Mutations in a minibinder against a Bacillota integrase

Target, the catalytic region of a Bacillota integrase: MCEVLKVLRSSYITHIYTVKDKWCYLATVIDLYTKKVIGYAFSKTMDTELAIRAVENAYNAQKPQGKLILHSDLGSQYTSTKFQEYILSKGNIKHSFSHKGCPYDNACIESFHASLKKEEVNLATYYDFDTARLAIFEYIESWYNRKRLHSSIGYMTPQQFEVLIKKSA

Starting design, a 66-residue minibinder: MPPERQREQKRESKERRMRSLIRAIANLLKDAAESESGGVLSEDELQVLLKIIRELIDAINEPLEV

Modelled complex:
């Protein structure tokens, strides 16, 4: 049996520039055990709805059966009443906040952000929202989750490791 | 990491970049064609287009050696 309650997840919002639409915002949810990006949302506005959509996408894709911990920073998107009501409506999510200056709380998210910037975003000019959206989709689903090796999980991709764990449960 | 896997990763990155840059060019030109200017680029639009084209040329010429 795969134990979903062992899943510690972290959410973060990354700023991505485009020439036409200016700053756009990527909210990601990462499984801290598998290193997999399990849900994300991309928007022209940095608001609570963006954060909710990323978490909802992760929740629907993973369909957790037990309690899970969602970790985030203290950004207004995650501390808002609307976000907290969303979290409570799920019933099995415990929301935890990182403390400023504690690098271990956010290390996995910061590693994804750095990889995204270094391997994708900093290498090309994005003209508009649609170009950035499709590039981010390809980076996350084709490259990061399915082809990028991570030493912390035995030099497997996040997708391979997730499959392995589910079979071993 | 084995050199062949490093070359594959480098090729994937290059191809992803090229697709993104081609899409950016297409969307910029589509915006210009649909604008009140009837396809005439402003100086700013031209400079953005030239920058993206240069980035595409650089990506095409990037070596795949490890």
């Amino acid at each position: 049996m795969c134990e979903v309650l062992k899943v510690l997840r972290s959410s973060y919002i990354t700023h991505i520039y485009t020439v036409k639409d200016k700053w756009c915002y990527l909210a990601t949810v990462i499984d801290l055990y598998t290193k997999k990006v399990i849900g994300y949302a991309f928007s022209k506005t940095m608001d609570t709805e963006l954060a909710i959509r990323a978490v909802e996408n992760a929740y629907n894709a993973q369909k957790p059966q037990g309690k899970l911990i969602l970790h985030s920073d203290l950004g207004s998107q995650y501390t808002s009443t609307k976000f907290q009501e969303y979290i409570l409506s799920k019933g099995n999510i415990k929301h935890s906040f990182s403390h400023k200056g504690c690098p271990y709380d956010n290390a996995c998210i910061e590693s994804f952000h750095a990889s995204l910037k270094k391997e994708e975003v900093n290498l090309a000019t994005y003209y508009d929202f649609d170009t950035a959206r499709l590039a981010i989709f390809e980076y996350i689903e084709s490259w990061y989750n399915r082809k990028r090796l991570h030493s912390s999980i035995g030099y497997m991709t996040p997708q391979q490791f997730e499959v392995l764990i589910k079979k071993s449960a | 990491m084995p050199p062949e896997r490093q070359r594959e990763q480098k090729r994937e990155s290059k191809e992803r970049r090229m697709r993104s840059l081609i899409r950016a060019i297409a969307n910029l030109l589509k915006d210009a064609a649909e604008s009140e200017s009837g396809g005439v680029l402003s100086e700013d639009e031209l400079q953005v287009l030239l920058k993206i084209i240069r980035e595409l040329i650089d990506a095409i010429n990037e070596p795949l050696e490890v």

The site combined a target loop, Ala124 to Asp128, with flanking helices bearing Glu120, Glu138 and Trp143. Binder helix 1 ran across both parts, while helix 2 met target Val19 and Thr125. All structures and outcomes here reflect a model's prediction of the interface, and none was measured. Each variant was made from the incumbent, the best design up to that point, and compared with it.

The first variant carried p.Glu55Thr in helix 2, where the glutamate had hydrogen-bonded to target Thr125, including its backbone. The result was a large predicted loss. The model could not place the variant reliably, but threonine was plausibly too short to reach the loop.

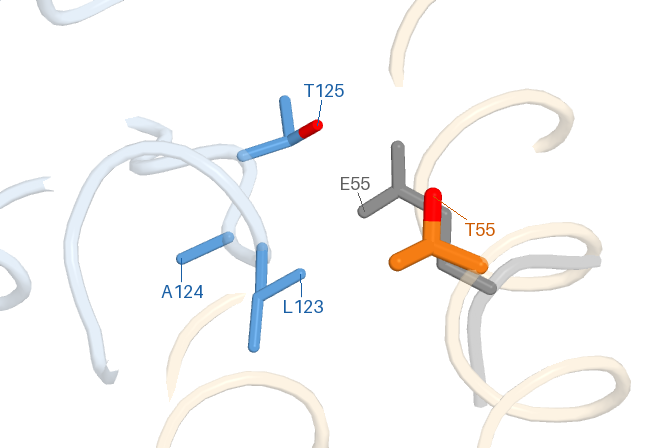
The p.Glu55Thr site, with the old side chain gray, the new one orange, and target Leu123, Ala124 and Thr125 blue. Each close-up shows one of several predicted models, with close polar atoms joined by dashes; the discussion ignores those that don't recur across predictions.

In helix 1, p.Asn27Leu replaced an amide that had touched target Tyr127 and hydrogen-bonded to Asp128 and Thr131. Predicted affinity was lower. No dependable pose emerged; a bulky hydrophobic group may have suited this partly polar spot poorly.

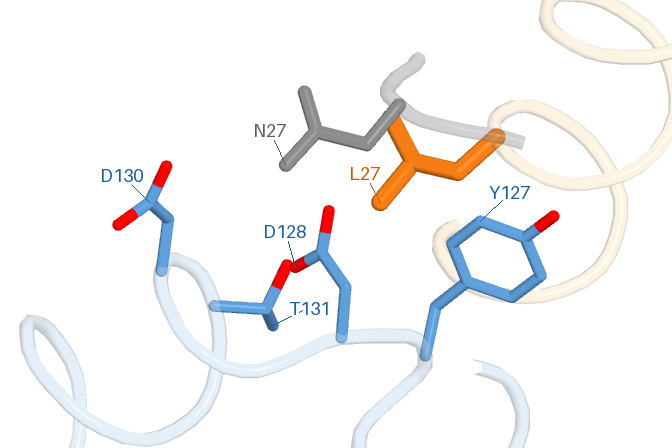
Mutation p.Asn27Leu beside target Tyr127, Asp128 and Thr131.

Binder Arg19, a salt-bridge partner of target Glu138, had its charge reversed by p.Arg19Glu. This variant was far less likely to bind, by the model. Its placement was uncertain, but repulsion between the two glutamates was a likely cause.

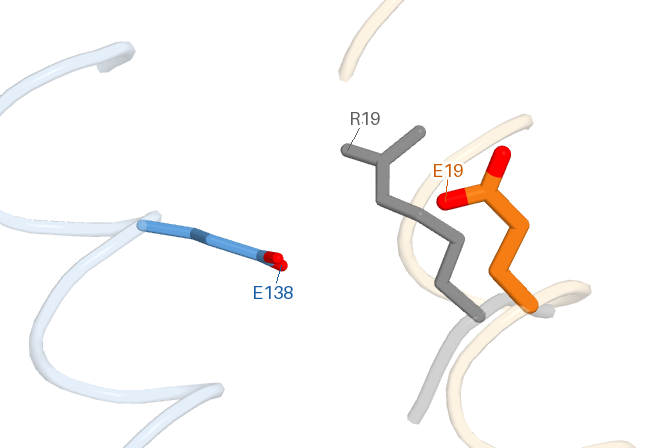
The p.Arg19Glu variant laid onto the earlier design's pose, near target Glu138.

With p.Leu28Ile, a helix 1 leucine resting against target Tyr127 became its isomer. Predicted affinity was about the same, and the incumbent stayed. Isoleucine also met Tyr127, suggesting that the ring accepted either hydrophobic shape.

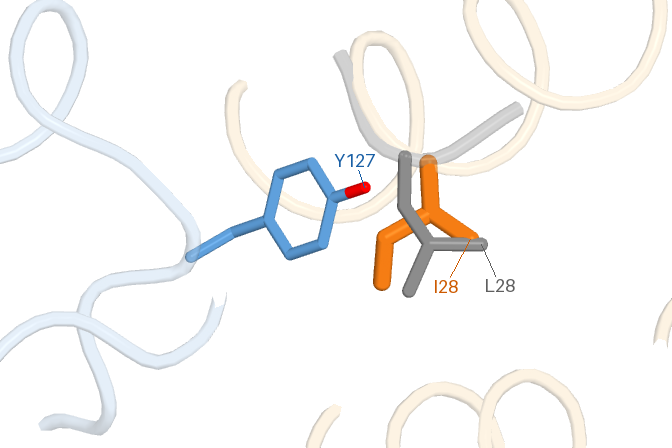
Mutation p.Leu28Ile next to target Tyr127.

The mutation p.Arg16Ile removed a helix 1 arginine that had formed a salt bridge with target Glu120, hydrogen-bonded to the Glu119 backbone, and lain against Glu138, Tyr139 and Trp143. The variant was predicted to bind more weakly. Its pose was unresolved, though a short, uncharged side chain presumably could not span the acidic and aromatic groups.

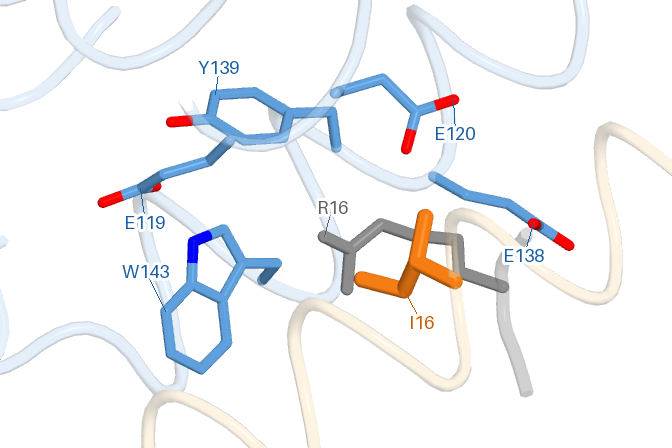
Mutation p.Arg16Ile among target Glu119, Glu120, Glu138, Tyr139 and Trp143.

Next, p.Ala24Ile enlarged a helix 1 residue that had only grazed target Thr125, Tyr127 and Thr131. Predicted affinity was much lower. The model settled on no clear arrangement. Isoleucine branches close to the backbone and may have crowded the loop's polar groups without offering them a hydrogen bond.

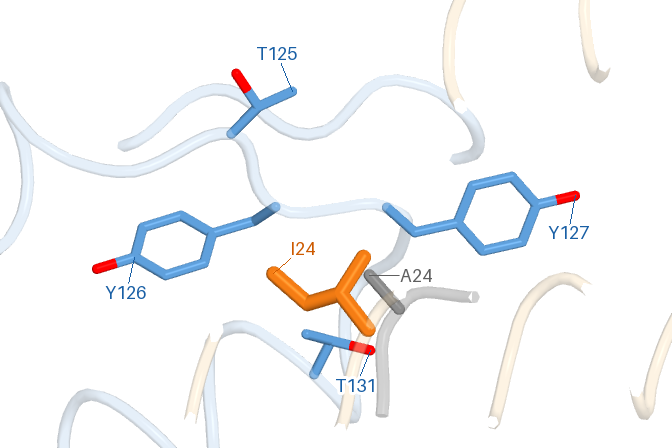
Mutation p.Ala24Ile facing target Thr125, Tyr126, Tyr127 and Thr131.

One variant combined p.Asn27Ala and p.Glu55Gln, changing the hydrogen-bond partner of target Asp128 and Thr131 and that of Thr125, respectively. Predicted binding was essentially unchanged, and neither mutation was kept. Ala27 retained only the contact with target Tyr127, and binder Arg23 left target Leu134. Gln55 preserved the bonds to target Thr125 and touched Ala124. Unless the two effects cancelled, the bonds at 27 were dispensable, and position 55 depended on reach and hydrogen bonding more than charge.

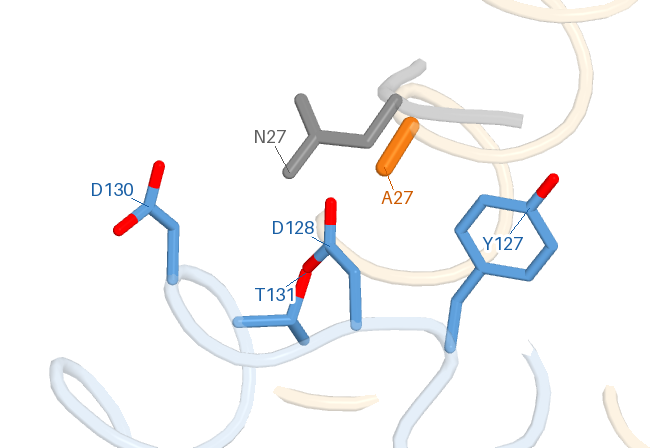
Mutation p.Asn27Ala with target Tyr127, Asp128 and Thr131.

Binder Arg17 in helix 1 had leaned on target Leu123, and p.Arg17Phe made it aromatic. The model predicted much weaker binding. It gave no trustworthy pose, and the lone original contact did not explain the size of the effect.

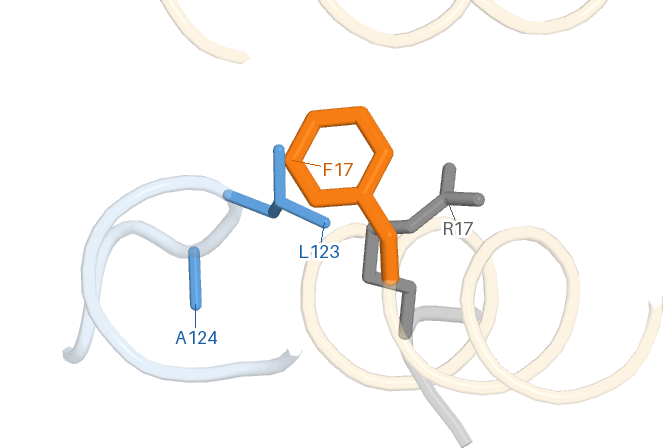
Mutation p.Arg17Phe near target Leu123 and Ala124.

In helix 2, p.Lys51Glu reversed the charge of a residue that had just brushed target Thr125. This brought a predicted loss. The new contacts could not be assigned, but extra negative charge may have been unfavorable near a site with several acidic residues.

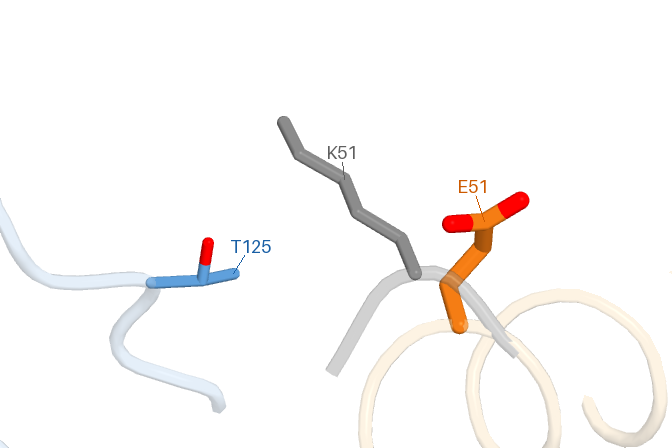
Mutation p.Lys51Glu beside target Thr125.

The pair p.Arg5His and p.Arg19Tyr replaced two helix 1 arginines, the first touching target Leu149 and the second paired with Glu138. Predicted affinity stayed roughly level, so the incumbent remained. His5 met target Trp143, Arg148 and Leu149 and hydrogen-bonded to the Leu149 backbone, whereas Tyr19 had no lasting contact. Compensation by His5 was possible, but the result suggested that losing the salt bridge at 19 mattered less than putting an acid there.

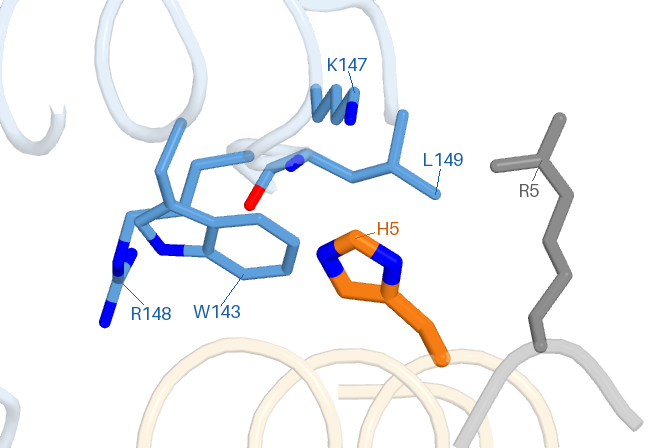
Mutation p.Arg5His with target Trp143, Lys147, Arg148 and Leu149.

The mutation p.Ile52Tyr altered a helix 2 residue that had sat against target Thr125. By the model, the variant was far less likely to bind. No reliable complex was obtained; the larger ring may not have fitted between helix and loop.

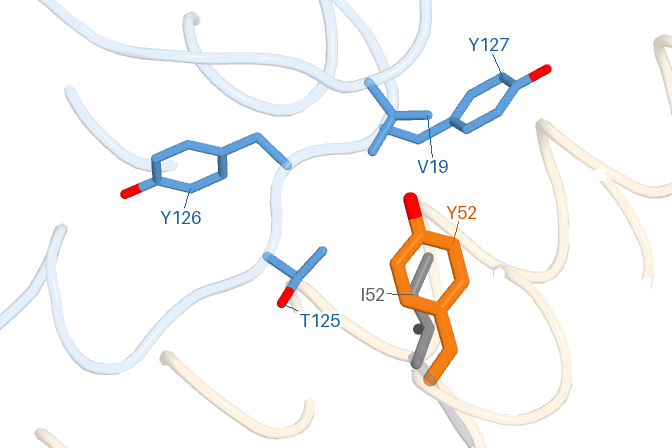
Mutation p.Ile52Tyr near target Val19, Thr125, Tyr126 and Tyr127.

Together, p.Leu28Met and p.Asp31Ser changed two helix 1 residues touching target Tyr127. The aspartate had also hydrogen-bonded to that tyrosine and formed a salt bridge with target Lys20. A large predicted loss followed. The pose was uncertain. Removal of the carboxylate was a plausible cause, although this variant could not separate the two mutations.

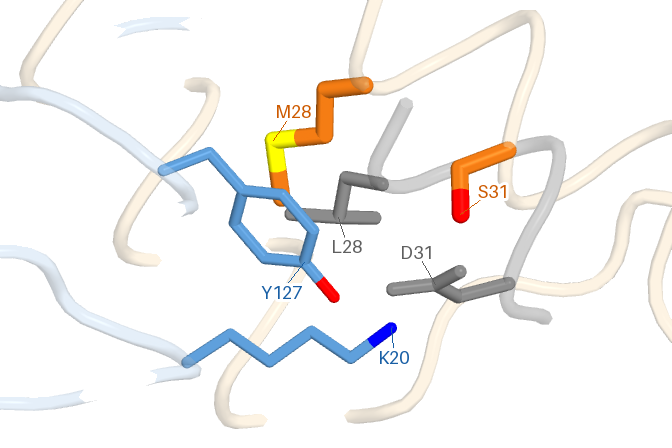
Mutations p.Leu28Met and p.Asp31Ser beside target Lys20 and Tyr127.

In helix 1, p.Leu21His replaced a leucine lying against target Ala124. The variant was predicted to bind more tightly and became the incumbent. His21 still touched Ala124, while binder Arg16 lost contact with target Trp143. These contacts did not explain the gain, though a more polar ring may have suited the loop's edge.

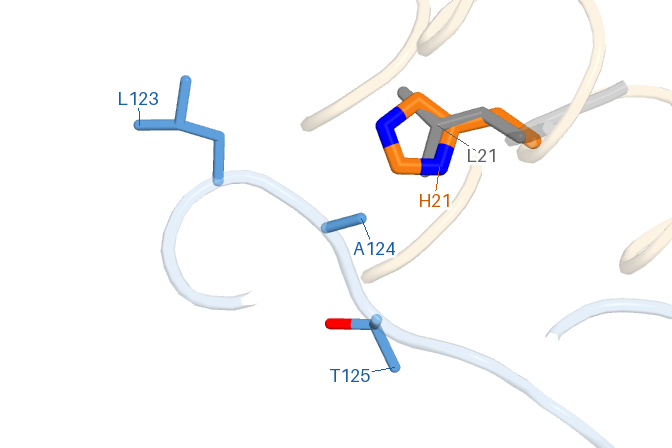
Mutation p.Leu21His with target Leu123, Ala124 and Thr125.

On the His21 background, p.Arg5Gly removed a side chain that had touched target Leu149, and p.Ala24Gln lengthened one that had skimmed Thr125, Tyr127 and Thr131. Predicted affinity was higher, and both were carried forward. Gly5 made no persistent contact. Gln24 nestled against target Tyr126 and Thr131, hydrogen-bonding to Thr131 and the Tyr127 backbone.

Elsewhere, binder Met1 reached target Leu149, and binder Ser13 and Arg16 met target Trp143. Binder Gln9, Arg19 and Asn27 respectively lost a hydrogen bond to target Glu119, the salt bridge to Glu138 and packing against Asp128. A flexible amide at 24 could plausibly satisfy polar groups that isoleucine could not, but the gain belonged to the pair, since neither mutation was tested alone.

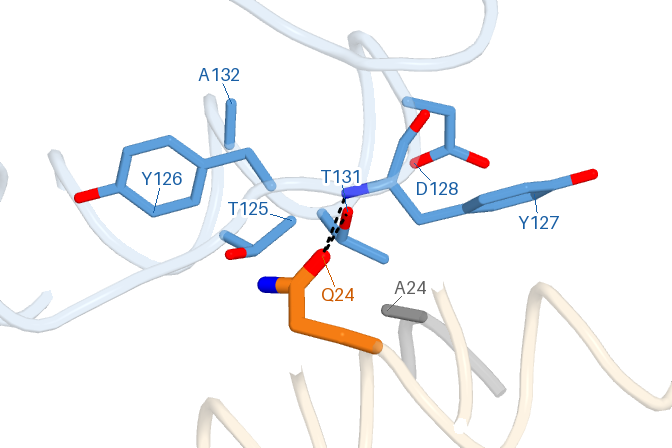
Mutation p.Ala24Gln among target Tyr126, Tyr127, Asp128 and Thr131.

Then p.Asn27Ala was tried by itself. In this incumbent, the asparagine had touched target Tyr127 and Thr131 and hydrogen-bonded to Asp128. The outcome was a predicted gain, and the mutation was kept. Ala27 contacted only Tyr127, and binder Glu55 lost its packing against target Thr125 while keeping the hydrogen bonds. A small, helix-favoring residue may have left room for binder Gln24, one turn away. That would fit the loss with leucine and the neutral result for the earlier alanine variant, which lacked Gln24 but also differed at 21 and 55, among other positions.

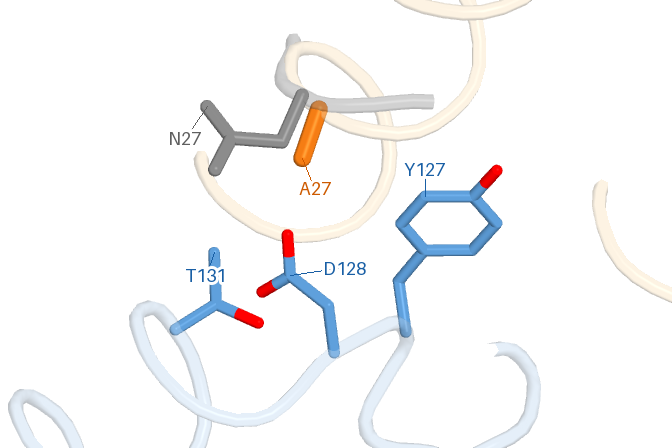
Mutation p.Asn27Ala facing target Tyr127, Asp128 and Thr131.

The mutation p.Arg16Ile was repeated on the updated incumbent, where the arginine had paired with target Glu120 and lain along Glu138, Tyr139 and Trp143. Predicted affinity was lower, and the arginine stayed. Ile16 touched only target Glu138 and Ser142, so the missing salt bridge and aromatic contacts probably accounted for the loss.

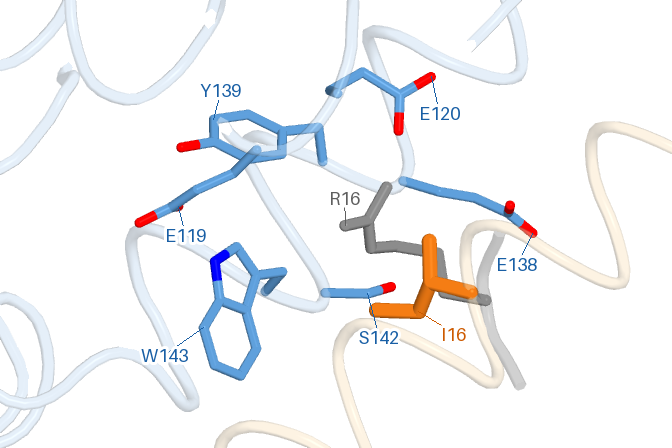
Mutation p.Arg16Ile with target Glu120, Glu138, Tyr139, Ser142 and Trp143.

Applied alone, p.Leu28Met replaced the leucine against target Tyr127. The variant was about as likely to bind, by the model, and was not adopted. Methionine kept the contact. This pointed to p.Asp31Ser as the likelier cause of the earlier pair's loss, although the background had since changed.

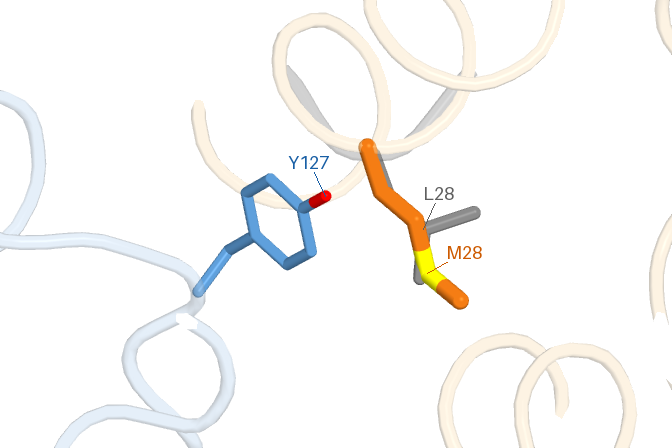
Mutation p.Leu28Met next to target Tyr127.

The best design overall carried p.Arg5Gly, p.Leu21His, p.Ala24Gln and p.Asn27Ala. It was predicted to bind far more tightly than the start, with a confidently modelled interface.

Its sequence: MPPEGQREQKRESKERRMRSHIRQIAALLKDAAESESGGVLSEDELQVLLKIIRELIDAINEPLEV

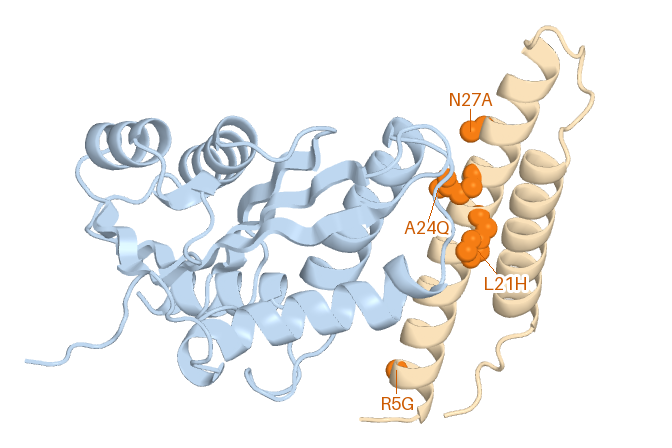
The whole final complex, with the target pale blue, the binder pale orange, and side chains that differ from the start as orange spheres.

Along the target loop, the predictions favored binder side chains able to reach the backbone with hydrogen bonds: glutamine at 24, adopted together with Gly5, and glutamate at 55, where glutamine also appeared acceptable. Around these they favored histidine at 21, a small alanine at 27, and isoleucine over tyrosine at 52. Target Tyr127 accepted leucine, isoleucine or methionine at binder position 28. Two charged binder residues appeared to anchor the interface: Arg16, spanning target Glu120 and the Tyr139 and Trp143 rings, and, less directly established, Asp31, joining target Lys20 and Tyr127. Binder position 5 seemed permissive. The predictions disfavored acids at 19 and 51, aromatic replacements at 17 and 52, branched hydrophobic residues at 16, 24 and 27, and a short side chain at 55.